Target, a VWA domain-containing protein from Treponema: MTKVLVVIDNSGSMFCLSKSDILESICRSIYLHEDIEADYYRWDTSITRIDYQNEELIKDVKGTANLGALVDFIEQQVVGNIILLTDGYIDGDKTDLNRILKENKEIKVRLVGVGADWNSVVSSQLFPPSFIAENKTWYIFNTLELDAALDSFLEV

Starting nanobody, numbered sequentially along its chain: QVQLVESGGGLVQAGGSLRLSCAASGFTFSGNNMAWYRQAPGKEREWVAAIHNGSGYARYADSVKGRFTISRDNAKNTVYLQMNSLKPEDTAVYYCNVLVEQPDGILKNYWGQGTQVTVSA

Co-folded model of the target and the binder:
């Protein structure tokens, strides 16, 4: 069993019925995956662990996805396979995130884009060039590429 | 009610060693990763090391790799930082840290009061 941390962008742009349905489909596919053990988190002004089967994936909160909260979360993972589910509209200074990913080769982050309007350009700028060079060919995936994102954690 | 209490800091000559301890209470110690941070005067706090909750697997900042070792004793609810080959640039207040899930699921950072390490030339 490979442990995966599923981080769900709970910012305002994510409150759309079609994105909610997509998130539920993705999280169900991860939950049912026989080789993966997943923990689920909402990400907005803070990081909140959720019980996937008993809690909503997205709550209506007033705020944006706080990069500092995400950095703190990632920085304190010792070994981590992380799937970030987002529409890619992420504001803020990416310096700290770039630093921790450059410093730690044991953290694998894969972004799975949510929604037809997701922003792949801004999403790619979350990762430093050294992280991109060391994380094989694929680190950003669209919704239909979920299996490829999961398989990238299982590769040796 | 989470409490982290650091100890073991002090004044040491360059090339010397110190061992820091952090006694933890108020949460399930064996279920949480533990970390050390440090802050030099006039600088931002920086991450130093982290240790996995069960395996003893550890991760280090590039500036301390090969010189510092983080370890834990789950029976004593204590995390350690063994610091060898100390340099003047290691002078800082060292903080113990844990990210703990609250009853409502929110992850909250907790910090100790810190312990001063001073490395003289």
């Amino acid at each position: 069993m490979t442990k995966v941390l599923v981080v769900i962008d709970n910012s305002g742009s994510m409150f759309c019925l079609s994105k909610s349905d997509i998130l539920e489909s993705i999280c169900r596919s991860i939950y049912l995956h026989e080789d993966i053990e997943a923990d689920y988190y909402r990400w907005d002004t803070s990081i909140t662990r959720i019980d996937y089967q008993n809690e909503e994936l997205i709550k209506d909160v007033k705020g944006t996805a706080n990069l500092g909260a995400l950095v703190d979360f990632i920085e304190q993972q010792v070994v981590g396979n992380i799937i970030l589910l987002t529409d890619g509209y992420i504001d803020g200074d990416k310096t700290d995130l770039n630093r921790i990913l450059k410093e730690n080769k044991e953290i694998k982050v894969r972004l799975v884009g949510v929604g037809a309007d997701w922003n792949s350009v801004v999403s790619s700028q979350l990762f430093p060039p050294s992280f991109i060079a060391e994380n094989k060919t694929w680190y950003i995936f669209n919704t239909l590429e979920l299996d490829a994102a999961l398989d990238s954690f299982l590769e040796v | 009610q989470v409490q982290l209490v650091e100890s073991g800091g002090g004044l040491v000559q360059a090339g010397g060693s110190l061992r820091l301890s952090c006694a933890a209470s108020g949460f399930t110690f064996s279920g949480n990763n533990m970390a050390w941070y440090r802050q030099a005067p006039g600088k931002e706090r920086e991450w130093v090391a982290a240790i996995h909750n069960g395996s003893g697997y550890a991760r280090y900042a590039d500036s301390v790799k090969g010189r510092f070792t983080i370890s834990r004793d789950n029976a004593k609810n204590t995390v350690y930082l063994q610091m060898n080959s100390l340099k003047p640039e290691d002078t800082a207040v060292y903080y113990c840290n844990v990210l703990v899930e609250q009853p409502d699921g929110i992850l909250k950072n907790y910090w100790g009061q810190g312990t001063q390490v001073t490395v003289s030339a």

All structures and binding effects here are computed predictions, not measurements.

## Step 1: H52L

Q: Is the predicted effect of H52L on affinity positive, negative, or null?

A: Negative. The binder's H52, in CDR2, packs against target V78, and with leucine the complex has no reliable pose. Leucine should suit a valine neighbor, so histidine's flat shape or polarity may matter.

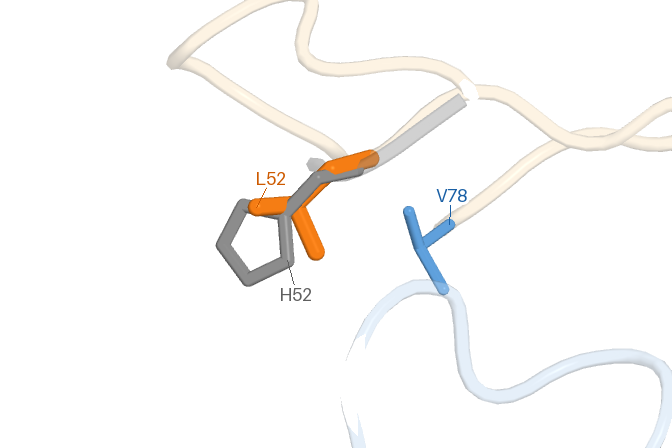
H52L beside target V78, with the old side chain gray, the new one orange and target residues blue. Dashes in these pictures mark polar contacts in a single prediction; the description keeps to bonds found in a majority of the models.

## Step 2: Y57Q

Q: Is the Y57Q variant modelled as a stronger binder than the baseline, or a weaker one?

A: A stronger one, and it becomes the baseline. In CDR2, tyrosine lies against target V78 and V79 and hydrogen-bonds to target E106. Glutamine keeps only the V78 contact, while binder R59 gains packing on target I107. Removing the bulky ring may let the loop settle.

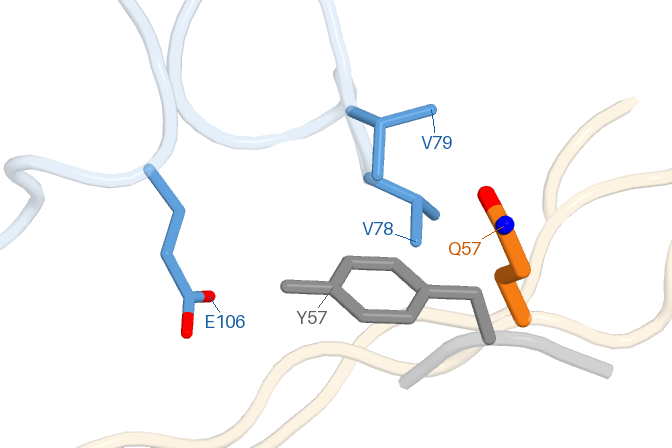
Y57Q with target V78, V79 and E106.

## Step 3: A50S/I51F/N97L/L107F

Q: Would A50S/I51F/N97L/L107F be expected to compromise the binder's hold on the target?

A: Yes, severely, and the baseline stays. In CDR2, A50 and I51 only graze the target. In CDR3, N97 hydrogen-bonds to target Q76, and L107 packs against target Y41, I47 and F73 while pairing backbones with I47. The variant has no dependable pose, and no single replacement can be blamed from this step.

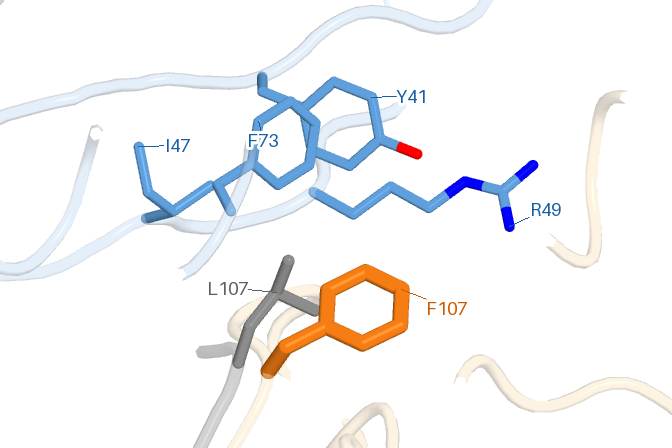
L107F, overlaid on the earlier pose, with target Y41, I47, R49 and F73.

## Step 4: I106E

Q: Is predicted binding preserved in the I106E variant?

A: Yes, essentially preserved, so the baseline is unchanged. This CDR3 isoleucine rests on target T48. Glutamate instead packs against and hydrogen-bonds to target S46, and binder R59 gains contact with target E75. One modest contact seems to substitute for another.

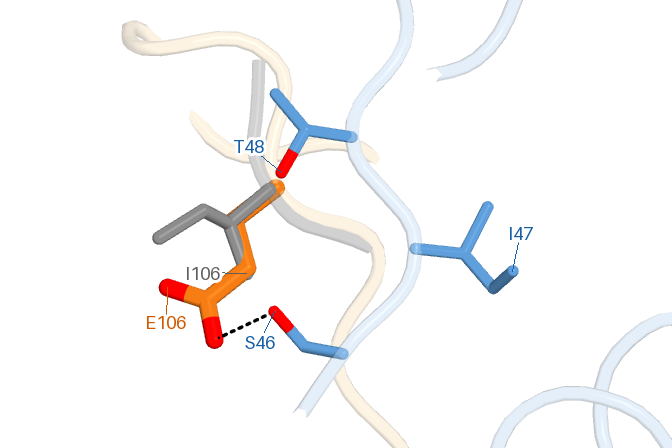
I106E with target S46, I47 and T48.

## Step 5: R59A

Q: After R59A, how well is this binder predicted to bind?

A: Probably better than before, and R59A is carried forward. The CDR2 arginine hydrogen-bonds to target N104 and the backbone of E75 and Q77, and packs on target V78 and I107. Alanine merely brushes V78 and N104.

Elsewhere, binder N33 gains packing on target V78 and binder K65 bonds to the backbone of target E103. On the debit side, binder D62 nears the like-charged E103, and binder W47 loses its bond to target E75's backbone. Shedding a long side chain may allow a better overall fit.

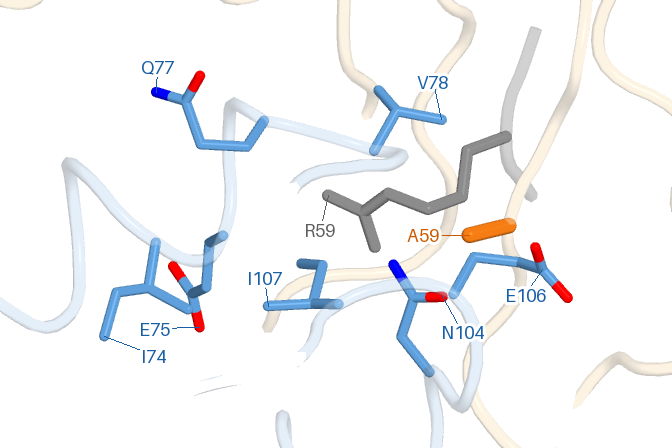
R59A with target E75, Q77, V78, N104 and I107.

## Step 6: H52K/E101M

Q: Does predicted binding get worse or better with H52K/E101M?

A: Much worse, most likely, so neither is kept. Binder H52 packs on target V78 and V79, and E101 in CDR3 lies against target R49. The variant cannot be placed with confidence. Lysine brings a charge toward valines, and methionine removes one that complements arginine, so either could be responsible.

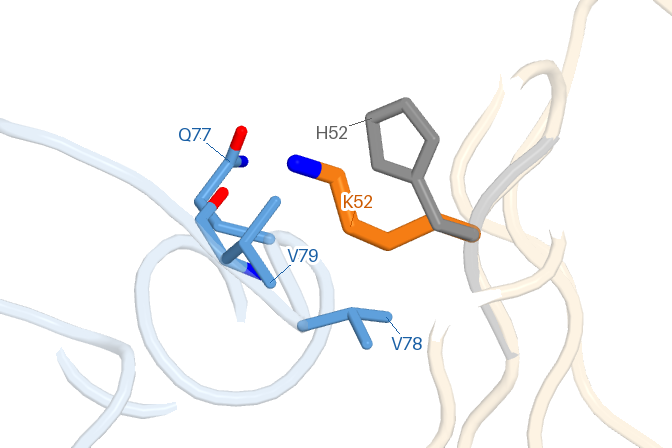
H52K, overlaid on the earlier pose, with target Q77, V78 and V79.

## Step 7: N33M

Q: Is the computed effect of N33M on affinity positive, negative, or null?

A: Strongly negative, and the baseline stands. N33, in CDR1, hydrogen-bonds to the backbone of target Q76 and Q77 and packs on V78. With methionine, no convincing pose emerges. A short amide probably suits this exposed backbone, to which methionine cannot donate a hydrogen bond.

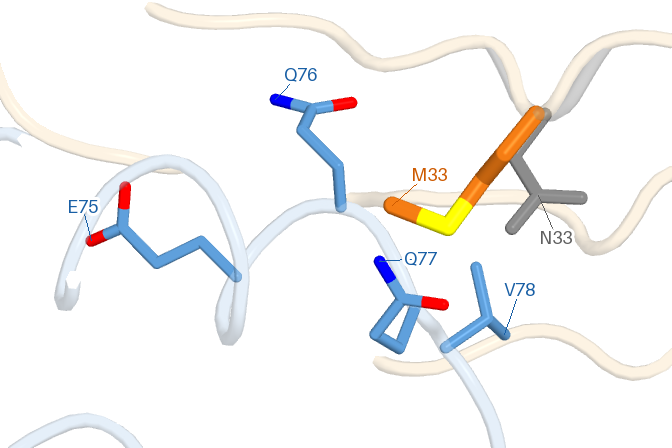
N33M, overlaid on the earlier pose, with target Q76, Q77 and V78.

## Step 8: N33M/I106L

Q: Is N33M/I106L predicted to be a stronger binder than the baseline, or a weaker one?

A: A far weaker one, and it is dropped. The replacements affect binder N33's bonds to the target backbone and binder I106's packing on target T48, and the pose is again uncertain. N33M alone does as much harm, so leucine's own effect is unknown.

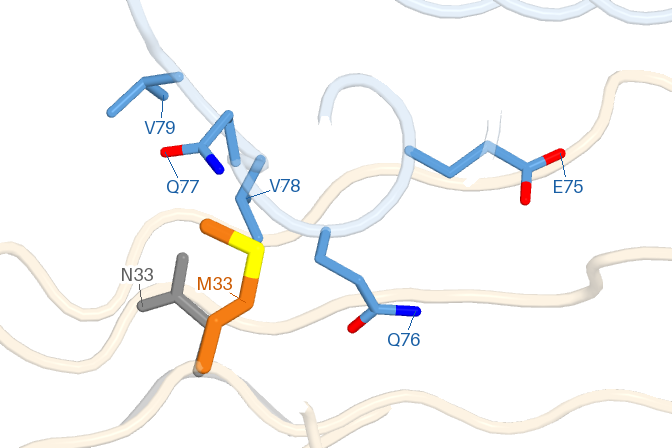
N33M, overlaid on the earlier pose, with target E75 through V79.

## Step 9: A58V

Q: Would A58V be expected to loosen the binder's hold?

A: Unlikely; the hold probably stays the same, and alanine remains. Both residues at this CDR2 position only skim target V78, so the added bulk apparently finds little to grip.

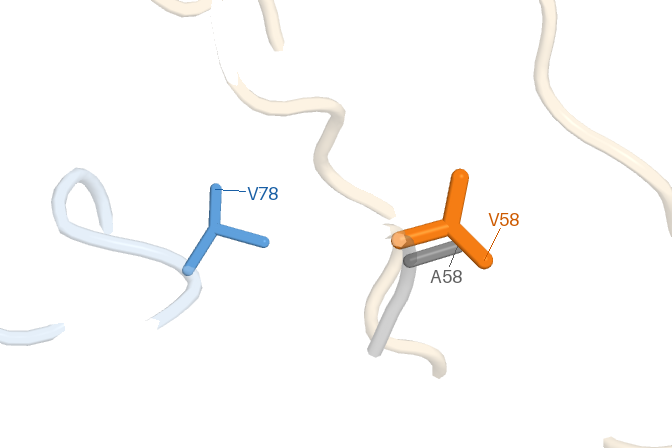
A58V beside target V78.

## Step 10: V100L/N109P

Q: Is modelled binding preserved in the V100L/N109P variant?

A: Preserved and improved, giving a new baseline. In CDR3, position 100 has no lasting target contact with either residue, and proline gives up N109's hydrogen bond to target D72. Binder W47 regains its bond to target E75's backbone, while binder N33 loses its packing on V78. These contacts do not readily explain the gain. Proline may stiffen the loop, but neither replacement is tested alone.

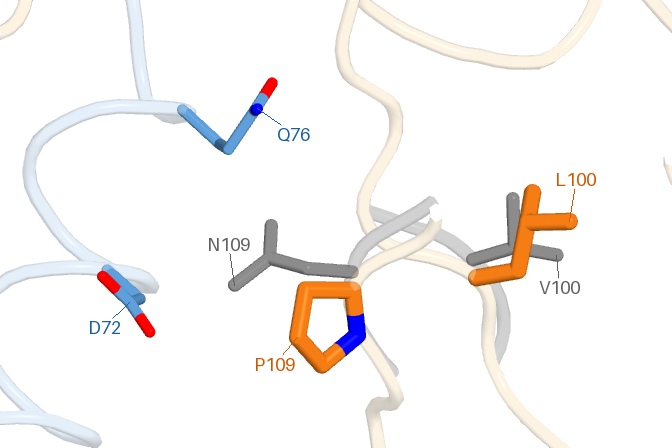
V100L/N109P with target D72 and Q76.

## Step 11: N97L

Q: After N97L, how well is this binder expected to bind?

A: Probably far less well, so asparagine stays. Binder N97 hydrogen-bonds to target Q76, and the leucine variant has no trustworthy pose. Leucine is similar in size but cannot make that bond, suggesting that polarity matters here. This replacement could also account for step 3.

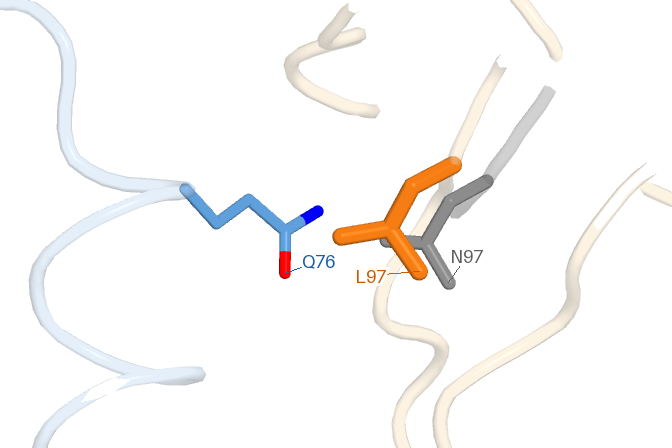
N97L beside target Q76.

## Step 12: D104S/I106E

Q: Does computed binding get worse or better with D104S/I106E?

A: Most likely neither, and the baseline holds. In CDR3, D104 grazes target T48, and serine grazes T48 and R49. Glutamate at binder position 106 again exchanges T48 packing for contact and a hydrogen bond with target S46. This stretch of loop appears tolerant.

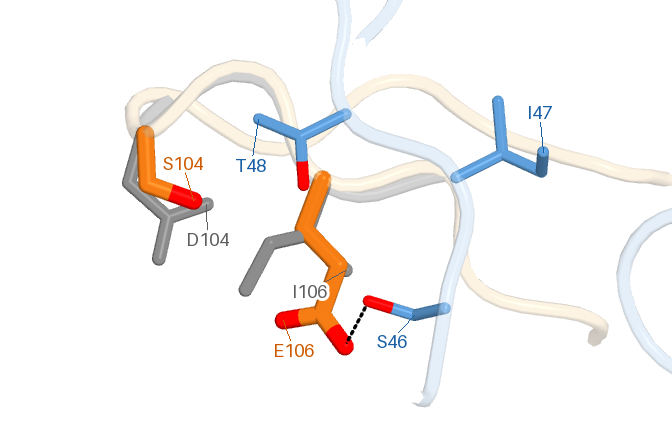
D104S/I106E with target S46, I47 and T48.

## Step 13: I106E

Q: On the present baseline, is the predicted effect of I106E positive, negative, or null?

A: Null, so isoleucine is retained. The same trade of target T48 for S46 occurs, implying that D104S adds little in step 12. A new hydrogen bond need not help, perhaps because glutamate bonds just as well with water.

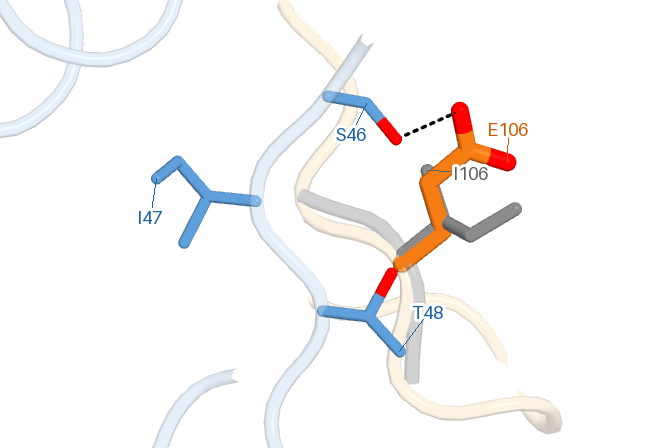
I106E with target S46, I47 and T48.

## Step 14: N33R/H52Y

Q: Is N33R/H52Y modelled as stronger than the baseline, or weaker?

A: Much weaker, and it is set aside. Binder N33 bonds to target Q76's backbone and binder H52 packs on target V78, but the variant has no credible pose. Both new side chains are larger and may crowd this patch, though their effects cannot be separated.

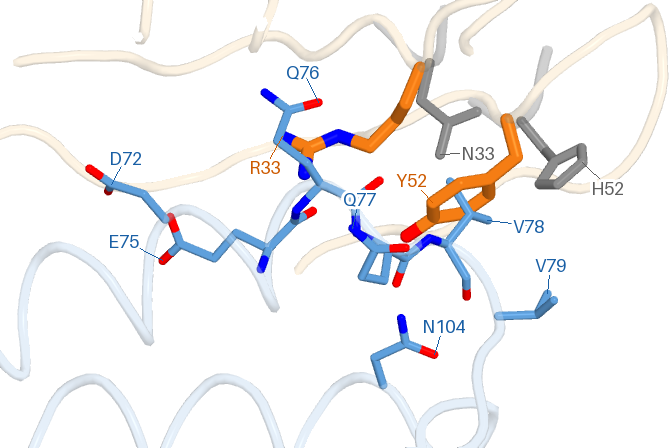
N33R/H52Y, overlaid on the earlier pose, with target Q76, Q77, V78 and V79.

## Step 15: Q57L/A58G/I106E/K108Q

Q: Would Q57L/A58G/I106E/K108Q compromise the predicted hold?

A: Yes, likely, so the baseline stays. In CDR2, leucine extends Q57's packing from target V79 to V78 as well, and glycine, like A58, just brushes V78. In CDR3, glutamate shifts to target S46, and position 108 stays clear of the target. I106E is neutral alone, which points toward the other replacements, but the contacts do not explain the decline.

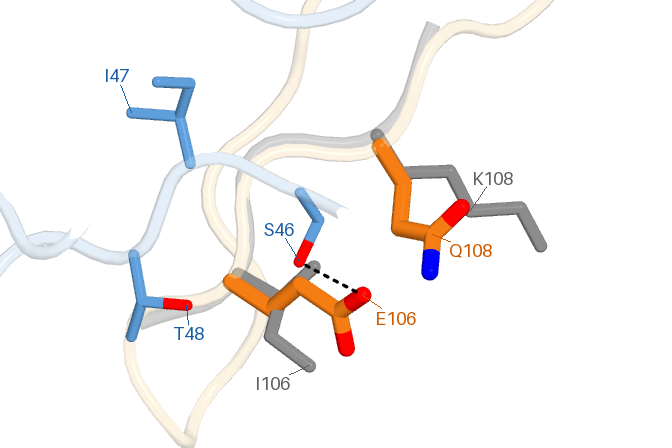
I106E/K108Q with target S46, I47 and T48.

## Step 16: A35V/S55T/Q57A/I106V

Q: Is predicted binding preserved in the A35V/S55T/Q57A/I106V variant?

A: Preserved and improved, and all four are carried forward. In CDR1, valine packs on target Q76, which A35 only grazes. In CDR2, position 55 remains out of contact, and alanine reduces Q57's packing on target V79 to a light touch on V78 and V79. In CDR3, valine keeps the contact with target T48.

Binder N33 also regains packing on target V78, binder A59 packs on target N104, and binder D62's backbone bonds to target E103. Filling space beside Q76 while trimming position 57 may improve the fit, but the credit belongs to the group.

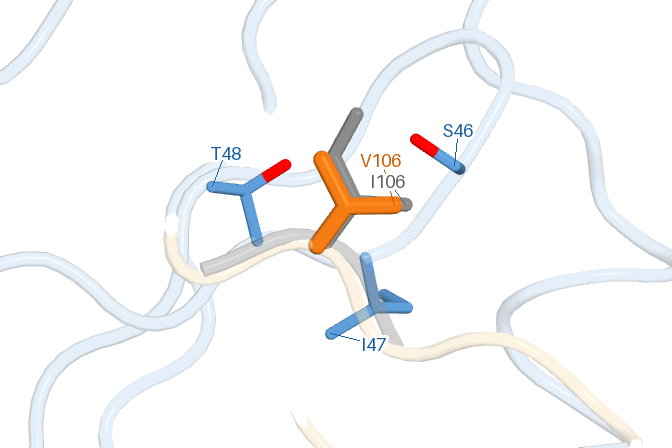
I106V with target S46, I47 and T48.

## Step 17: N33L/A50Y/E101Y/G105T

Q: After N33L/A50Y/E101Y/G105T, how well is the binder predicted to bind?

A: Probably far less well, and none is kept. On the binder, N33 bonds to the backbone of target Q76 and Q77, and A50 skims target E75 and V78. Binder E101 forms a salt bridge with target R49, with which binder G105 pairs backbones. The variant's pose is unresolved. Lost polar bonds or added bulk could each contribute.

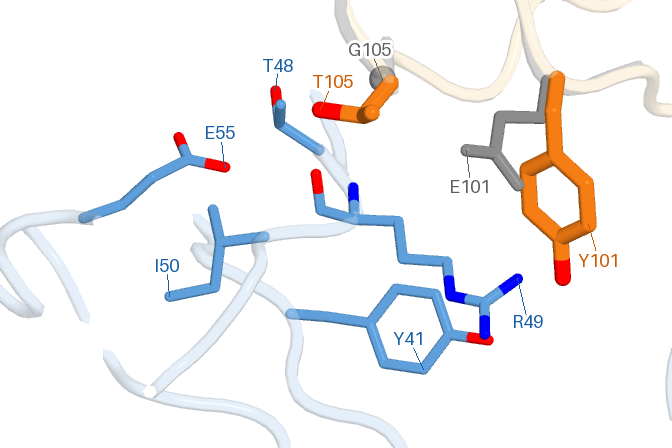
E101Y/G105T, overlaid on the earlier pose, with target Y41, T48 and R49.

## Step 18: N33K

Q: Does predicted binding get worse or better with N33K?

A: Far worse, most likely, and asparagine remains. Binder N33's bonds to the target's Q76 and Q77 backbone and its packing on V78 give way to an unreliable pose. Lysine can donate hydrogen bonds yet fares like methionine, suggesting that length and geometry matter too.

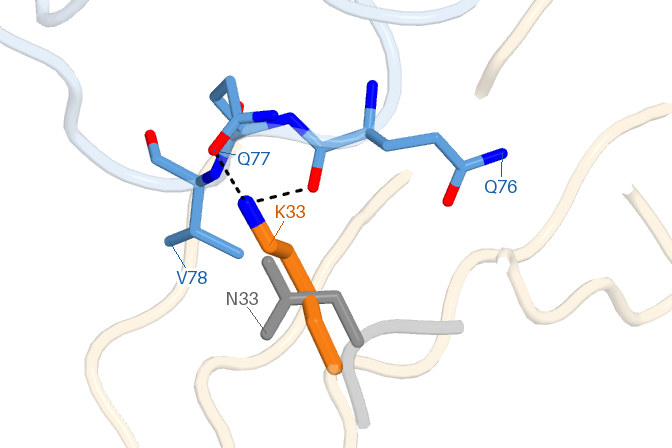
N33K, overlaid on the earlier pose, with target Q76, Q77 and V78.

## The resulting design

The best design comes from step 16 and carries A35V/S55T/Y57A/R59A/V100L/I106V/N109P relative to the start. It is predicted to bind far better, with a confidently modelled interface.

Its sequence: QVQLVESGGGLVQAGGSLRLSCAASGFTFSGNNMVWYRQAPGKEREWVAAIHNGTGAAAYADSVKGRFTISRDNAKNTVYLQMNSLKPEDTAVYYCNVLLEQPDGVLKPYWGQGTQVTVSA

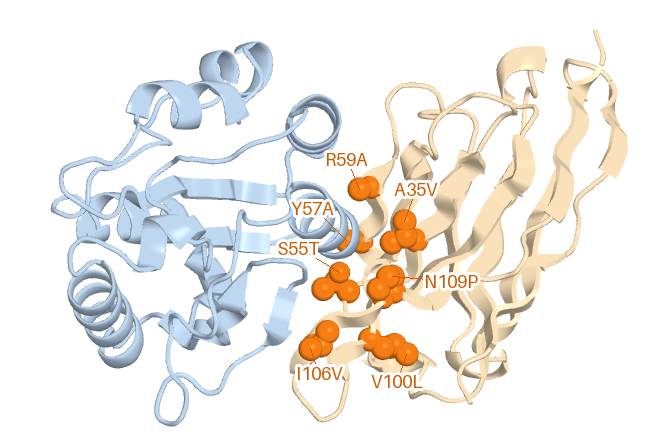
The final complex, with the target pale blue, the binder pale orange and side chains that differ from the start as orange spheres.

## What the target wants

Around target E75 to V78, the predictions favor compact, well-fitted side chains. Binder N33 bonds to the target backbone, H52 packs on V78, and V35 and L99 pack on Q76, while framework residues Y37 and W47 hold E75. Asparagine is also favored at binder position 97, although its bond to Q76 is not evident in the final model.

Along target I47 to R49, the models keep CDR3 paired through the backbones of binder G105 and L107. L107 also supplies hydrophobic packing against target Y41, I47 and F73, and binder E101 offers a negative charge to R49. These positions are changed only in combinations, so their individual importance is inferred.

The predictions favor less bulk than the starting tyrosine and arginine at binder positions 57 and 59, and tolerate some variation at 58, 104 and 106. They argue against longer or hydrophobic side chains at 33, leucine at 97, and replacing the histidine at 52.